# Designing an antibody against a DUF2693 protein

The target is a DUF2693 domain-containing protein, or possibly one domain of it. Its binding site combines parts of helices, strands and loops, and the binder is an antibody Fv, the paired heavy and light variable domains.

Target sequence: MKTLLFKIAHSIKANYSTFSDALKQAWKIIKLRMKMKFINVVFQYKKVDGSIRNAVGTLNVSYESKGGKSVNYSVVNYFDIESNGWRSFKAENLI

Starting antibody: VH: QITLKESGPTLVKPTQTLTLTCTFSGFSADSDKVMLSWIRQPPGKALEWLASIGLGDFTLNNPSLKSRLTVTKDTSKNQVVLTMTNMDPVDTATYYCARVRVLRGYTGMMDVWGQGTLVTVSS VL: DIQMTQSPSSLSTSVGDRVTITCRASQGIYNALAWYQQKPGKAPKLLIYAASKLQSGVASRFSGSGSGTDFTFTISSLQPEDVATYFCQQDLLTPATFGQGTKLEIK

Every structure and binding outcome here is predicted by computer, not measured. Numbering runs sequentially along each chain rather than following an antibody scheme. Antibody residues are labelled heavy or light, and all others belong to the target.

At the start, the heavy chain gathers around Phe38 and Ile39, while its third binding loop, CDR-H3, makes backbone hydrogen bonds to Asn60. The light chain meets Asn40, Val42, Ile81 and Glu82. Each variant is built on and compared with the working design, the best so far, and its mutations are kept only if it does better.

1. Heavy D32M and heavy R104H replace an aspartate resting on Phe38 and an arginine that touches Val61 and hydrogen-bonds to Asn60 through its backbone. The variant is predicted to be about as good a binder as the starting design. The methionine meets Lys37, and the histidine meets Tyr63 and Phe79, apparently an even trade of contacts.

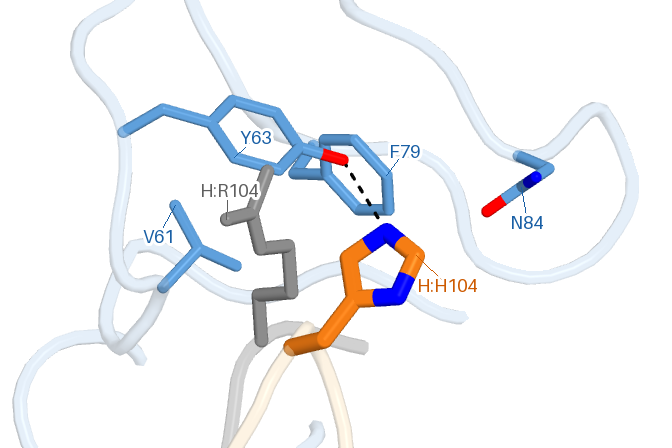
Heavy R104H near Val61, Tyr63, Phe79 and Asn84, with the earlier binder laid onto the new pose, the old side chain gray, the new one orange and target residues blue. Throughout, dashed lines are the polar contacts of just the one model drawn; a bond that most other predictions lack is treated as absent in the text.

2. Heavy R104M changes the same arginine, and light L92Q replaces a leucine whose backbone bonds to Asn40. For predicted binding, the pair is harmful. The antibody cannot be placed reliably on the target, so there are no contacts to explain the decline.

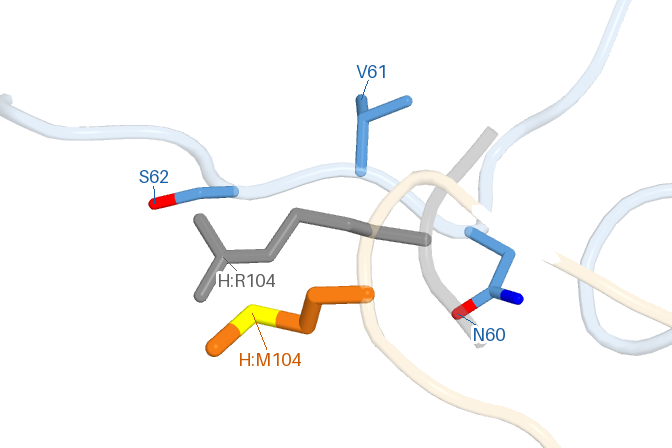
Heavy R104M with Asn60, Val61 and Ser62.

3. Heavy L60D puts a charge where leucine lies against Ile39, and light L92F enlarges the leucine bonded to Asn40. The pair seems to help modelled binding greatly, and both mutations enter the working design. Light Phe92 keeps the backbone bond and reaches Val56 and Ile81. Heavy Asp60 only grazes Ile39, which heavy Phe58 now contacts, and light Tyr30 leaves Glu82. An aromatic ring covering a hydrophobic patch is a plausible source of the gain, though neither mutation is tested alone.

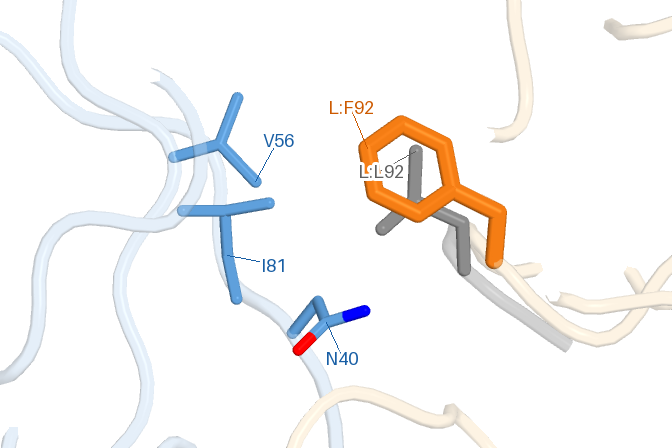
Light L92F with Asn40, Val56 and Ile81.

4. Heavy D32N neutralizes an aspartate at the fringe of Lys37 and Phe38, while light F92Y adds a hydroxyl to the ring on Val56 and Ile81. This antibody is expected to stick about as well as the working design. Both positions keep their contacts, suggesting that neither the charge nor the hydroxyl matters much.

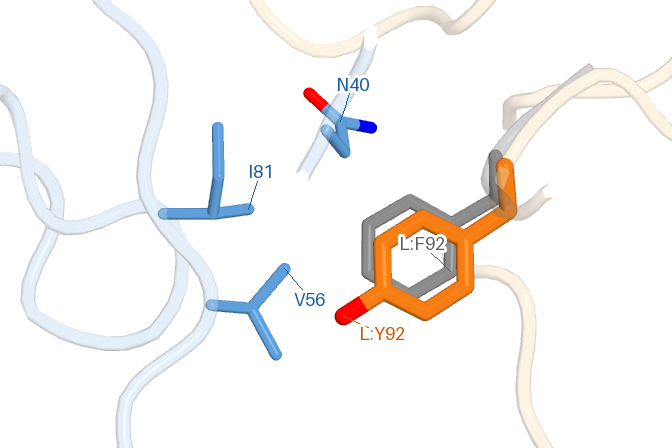
Light F92Y with Asn40, Val56 and Ile81.

5. Heavy F58D replaces a ring nestled against Met34, Lys35, Phe38 and Ile39, and light T94F enlarges a threonine touching Ile39. The variant is predicted to be a far worse binder than the working design, and no dependable pose emerges. Putting a charge on a largely hydrophobic surface could be costly, as could crowding by the new light-chain ring.

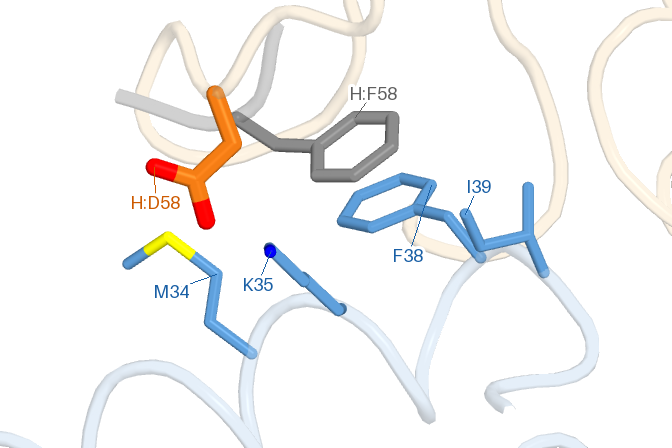
Heavy F58D, laid onto the earlier design's pose, with Met34, Lys35, Phe38 and Ile39.

6. Light Y30H changes the tyrosine on Ile81, and light L93D changes the leucine against Asn40 and Val42. For computed binding, the combination is very harmful. The bound arrangement is uncertain, but aspartate would be a poor partner for nonpolar Val42, and the smaller histidine may cover Ile81 less well.

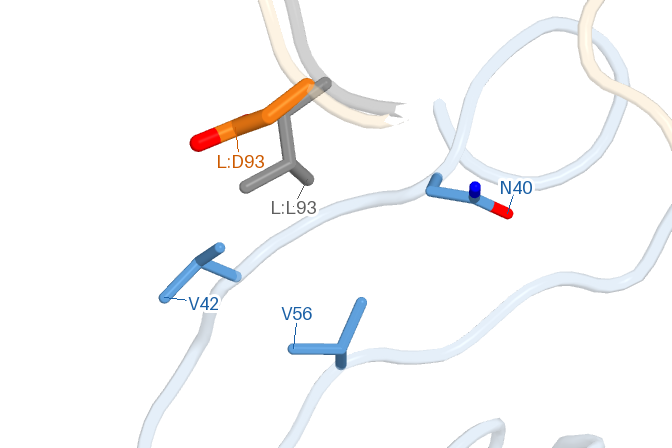
Light L93D, laid onto the earlier design's pose, with Asn40, Val42 and Val56.

7. Heavy L55K replaces a leucine on Phe38, and heavy T107S removes a methyl group from a threonine on Ile39. Together they seem to help predicted binding, and both are carried forward. The lysine hardly reaches Phe38, while the serine stays on Ile39 and adds a hydrogen bond to the Asn40 backbone. Heavy Arg104 also picks up Phe79. The new bond may contribute, or lysine may suit the edge of the interface better than leucine.

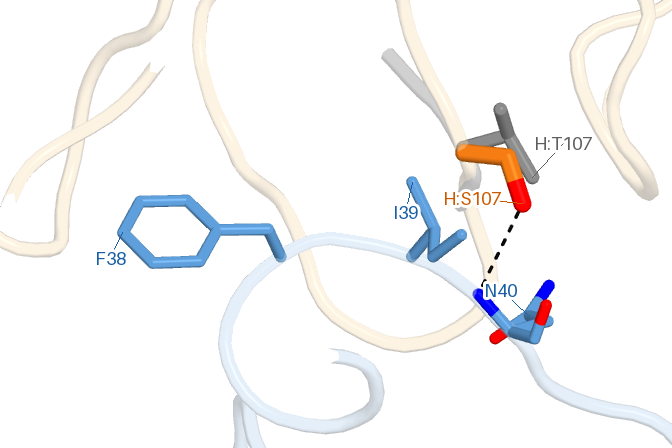
Heavy T107S with Phe38, Ile39 and Asn40.

8. Heavy D57Y changes an aspartate that brushes Met34, and heavy G105R replaces a glycine whose backbone bonds to Asn40. The antibody bearing them is modelled to stick about as well as the working design. The tyrosine stays peripheral. The arginine keeps the Asn40 bond, adds bonds to Asn84 and the Asn60 backbone, and leans on Phe79. However, heavy Arg104 loses Phe79 and heavy Val102 stops packing against Asn60, which may cancel the gains.

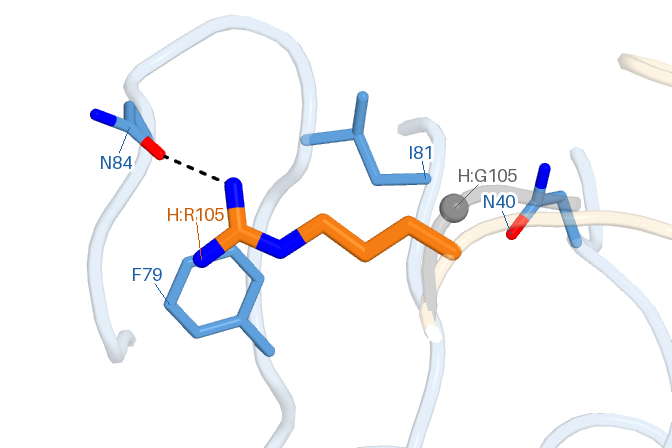
Heavy G105R with Asn40, Phe79, Ile81 and Asn84.

9. Heavy V102I lengthens a valine that touches Phe38 and Asn60, and light F92Q removes the ring from Val56 and Ile81. The result is a far worse predicted binder. The isoleucine holds only Phe38, and heavy Arg104 loses Phe79, although heavy Gly105 gains a backbone bond with Asn60. The glutamine keeps the Asn40 bond but leaves the hydrophobic patch. That loss is a likely contributor, since the same glutamine appears in variant 2.

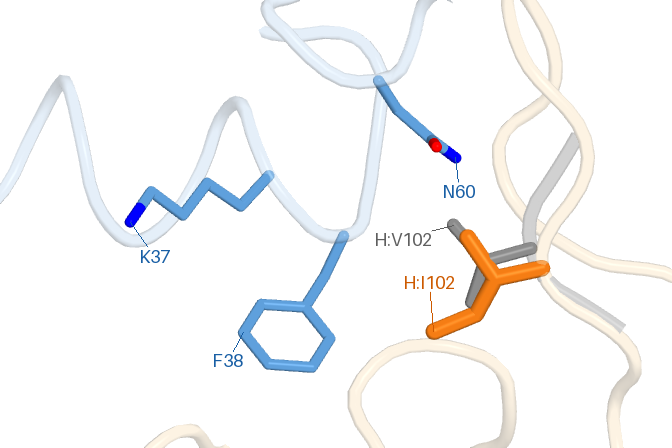
Heavy V102I with Lys37, Phe38 and Asn60.

10. Heavy R104Y replaces the arginine on Val61 and Phe79, and heavy S107T restores threonine where serine touches Ile39 and bonds to Asn40. For predicted binding, the pair is essentially inconsequential. The tyrosine lies against Asn60 and Val61, and the threonine keeps Ile39 without the hydrogen bond. Unless the tyrosine compensates, that bond alone probably does not explain variant 7.

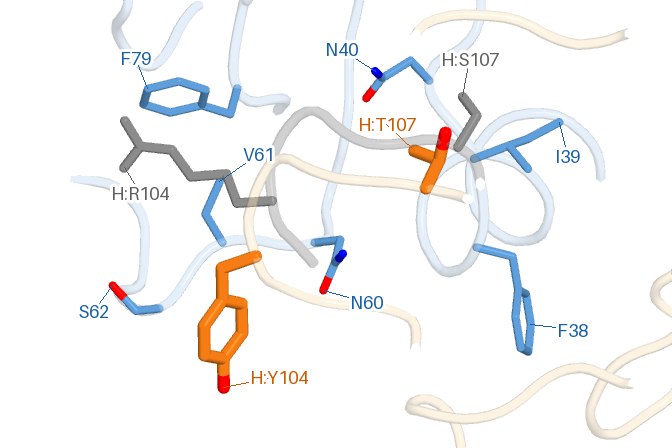
Heavy R104Y and S107T with Phe38, Ile39, Asn40, Asn60, Val61, Ser62 and Phe79.

11. Heavy V102A shortens the valine on Phe38 and Asn60, while light Y30W enlarges the ring on Ile81. This seems to hurt modelled binding badly. The tryptophan reaches Glu82 as well as Ile81, but the alanine scarcely meets either of the valine's partners. Heavy Ser107 also loses Ile39 and Asn40, and heavy Arg104 loses Phe79, hinting that the valine helps seat the whole loop.

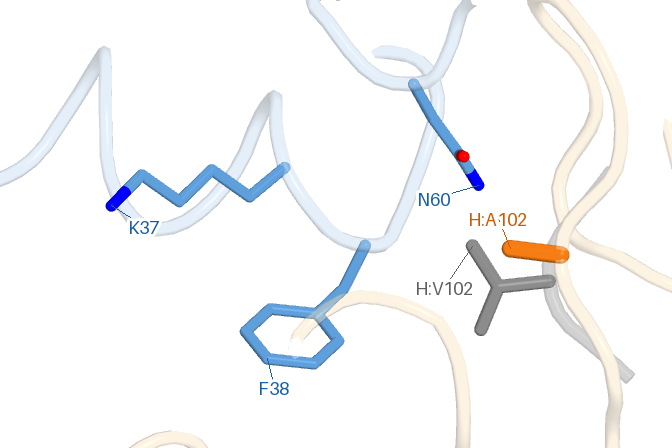
Heavy V102A with Lys37, Phe38 and Asn60.

12. Heavy M35I and heavy V102T both alter side chains pressed against Phe38. The variant is computed to be a far worse binder than the working design. The isoleucine still meets Phe38, but the threonine leaves it and hydrogen-bonds to Asn60, while heavy Leu103 loses its own bond there. Threonine is about the size of valine, so its polarity may be the trouble, though the branched isoleucine could share the blame.

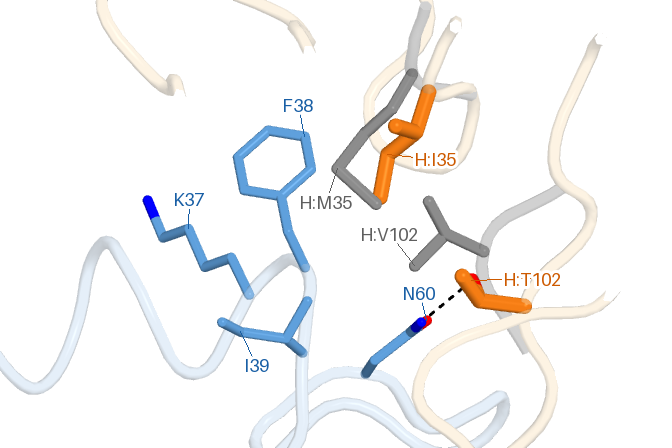
Heavy V102T and M35I with Lys37, Phe38, Ile39 and Asn60.

13. Heavy K55F replaces the lysine just within reach of Phe38, and heavy S107N enlarges the serine beside Ile39 and Asn40. For predicted binding, these mutations are harmful. The phenylalanine settles against Phe38, and the asparagine preserves both the Ile39 contact and the bond to the Asn40 backbone. The contacts do not explain this result.

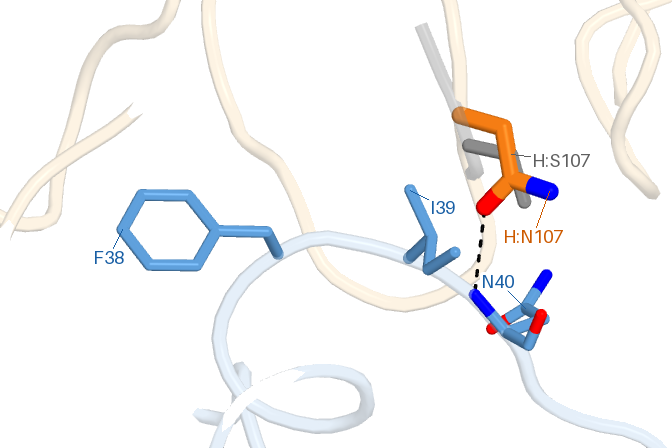
Heavy S107N with Phe38, Ile39 and Asn40.

14. Heavy V34E puts a charge where valine skims Phe38, and heavy L103A trims a leucine whose backbone bonds to Asn60. The pair seems to hurt computed binding. The glutamate remains marginal, the alanine loses the Asn60 bond, and heavy Ser107 loses its bond to Asn40. Alanine offers the same backbone atoms as leucine, so the loop may have shifted.

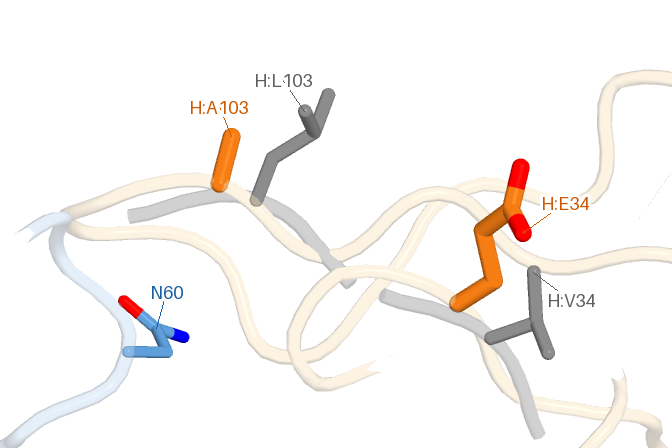
Heavy L103A and V34E with Asn60.

15. Heavy F58V shrinks the side chain spanning Met34, Lys35, Phe38 and Ile39, and heavy S107Q lengthens the serine by Ile39 and Asn40. This antibody is expected to stick less well than the working design. The glutamine adds contact with Asn40, and heavy Asp60 forms a salt bridge with Lys35. But the valine misses Ile39, and other CDR-H3 residues give up contacts with Asn40, Asn60 and Phe79. Those losses appear to outweigh the additions.

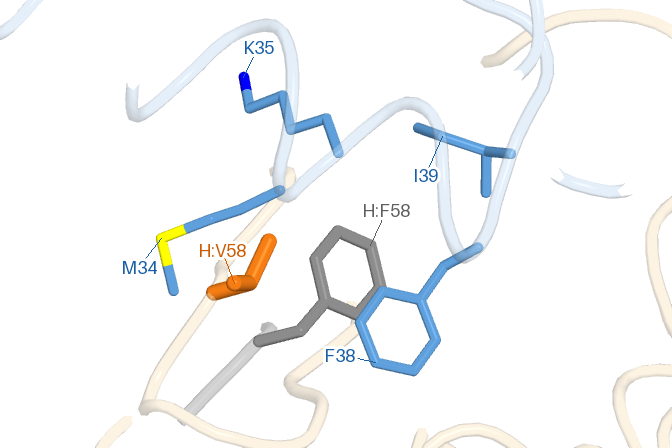
Heavy F58V with Met34, Lys35, Phe38 and Ile39.

16. Heavy G108H and light A96W put large side chains at positions with no consistent target contact. For predicted binding, the pair is beneficial, and both join the working design. The histidine hydrogen-bonds to the Phe38 backbone, while the tryptophan just brushes Ile39. Heavy Tyr106 gains Asn40 and Ile81, and heavy Asp57 closes on Met34, though heavy Arg104 leaves Val61 and Phe79 and heavy Val102 leaves Asn60. The benefit may come from the new bond, a reseated loop or both.

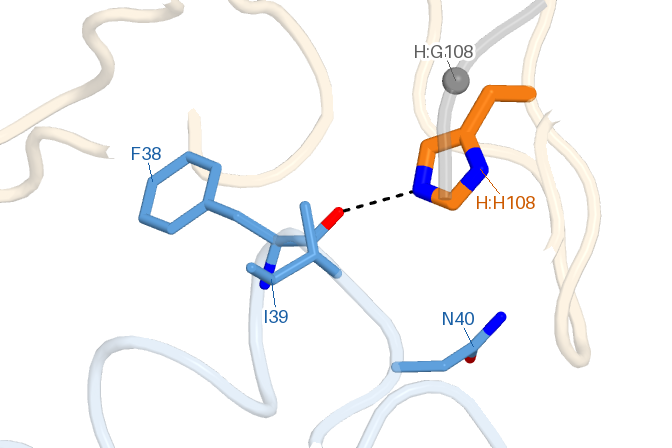
Heavy G108H with Phe38, Ile39 and Asn40.

17. Heavy G105D replaces a glycine now bonded backbone to backbone with Asn60, and light Y30M replaces the tyrosine on Ile81. The pair seems about neutral for modelled binding. The aspartate loses the bond and heavy Asp57 slips off Met34, but heavy Val102 regains Asn60. Methionine still covers Ile81, suggesting that this contact does not require a ring.

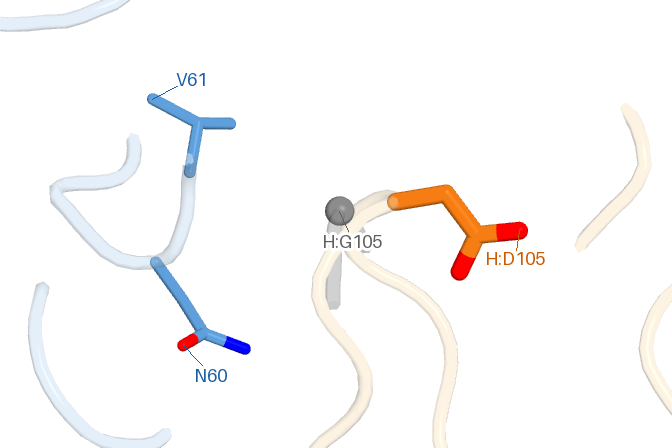
Heavy G105D with Asn60 and Val61.

18. Heavy V102L extends the valine on Phe38, and heavy G105K replaces the glycine bonded to Asn60. The antibody bearing both is predicted to stick about as well as the working design. Leucine touches Phe38 and Asn60, apparently preserving the valine's hydrophobic role. Lysine keeps the backbone bond and reaches Phe79 and Asn84, while heavy Asp57 loses Met34. As in variant 8, the longer reach brings no clear net gain.

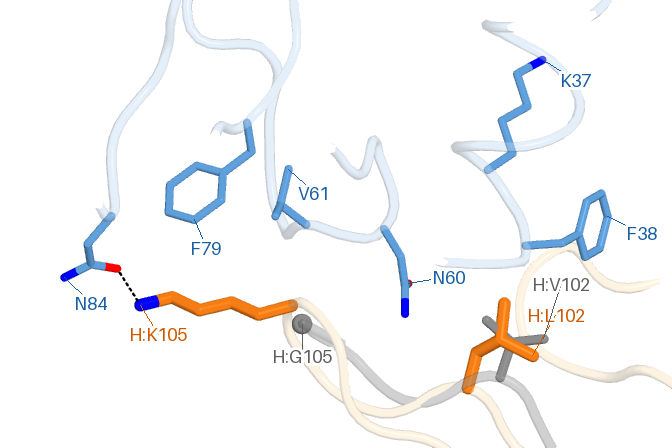
Heavy G105K and V102L with Lys37, Phe38, Asn60, Val61, Phe79 and Asn84.

The best design overall is variant 16, carrying heavy L55K, L60D, T107S and G108H with light L92F and A96W. It is predicted to bind far better than the start, and its interface is modelled with confidence.

Final antibody: VH: QITLKESGPTLVKPTQTLTLTCTFSGFSADSDKVMLSWIRQPPGKALEWLASIGKGDFTDNNPSLKSRLTVTKDTSKNQVVLTMTNMDPVDTATYYCARVRVLRGYSHMMDVWGQGTLVTVSS VL: DIQMTQSPSSLSTSVGDRVTITCRASQGIYNALAWYQQKPGKAPKLLIYAASKLQSGVASRFSGSGSGTDFTFTISSLQPEDVATYFCQQDFLTPWTFGQGTKLEIK

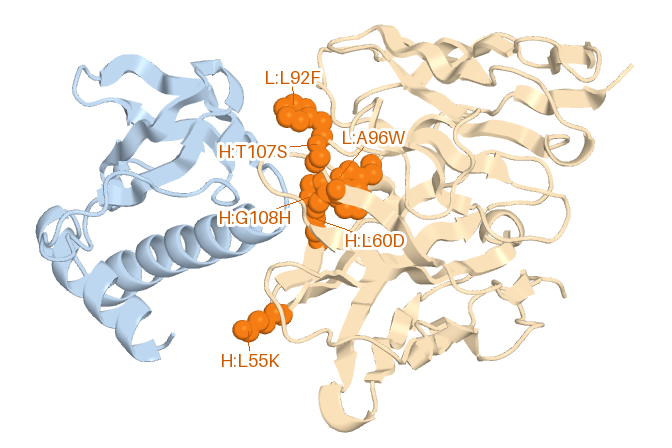
The whole final complex, with the target pale blue, the antibody pale orange and side chains that differ from the start shown as orange spheres.

Against this target, the predictions favor hydrophobic cover for Phe38 and Ile39. Heavy Met35, Phe58 and Val102 surround Phe38, with heavy Phe58 also spanning Met34, Lys35 and Ile39. A large ring appears best at heavy 58, and valine or leucine at heavy 102. On the light chain, the predictions favor phenylalanine or tyrosine at 92 near Ile81, leucine at 93 against Val42, and tyrosine or methionine at 30.

Hydrogen bonds involving backbone atoms complete the interface. Heavy Leu103 and Gly105 hold Asn60, heavy Tyr106 and light Phe92 hold Asn40, and heavy His108, introduced together with light Trp96, reaches the Phe38 backbone. A small serine or threonine seems to suit heavy 107, whereas heavy 32, 104 and 105 accept several substitutions without evident benefit.

Because the mutations come in pairs, individual blame is an inference. Still, the predictions argue against aspartate or valine at heavy 58, aspartate at light 93, glutamine at light 92, amide side chains at heavy 107, and alanine, threonine or isoleucine at heavy 102. They favor preserving the hydrophobic contacts and the seating of CDR-H3 over adding polar contacts at their expense.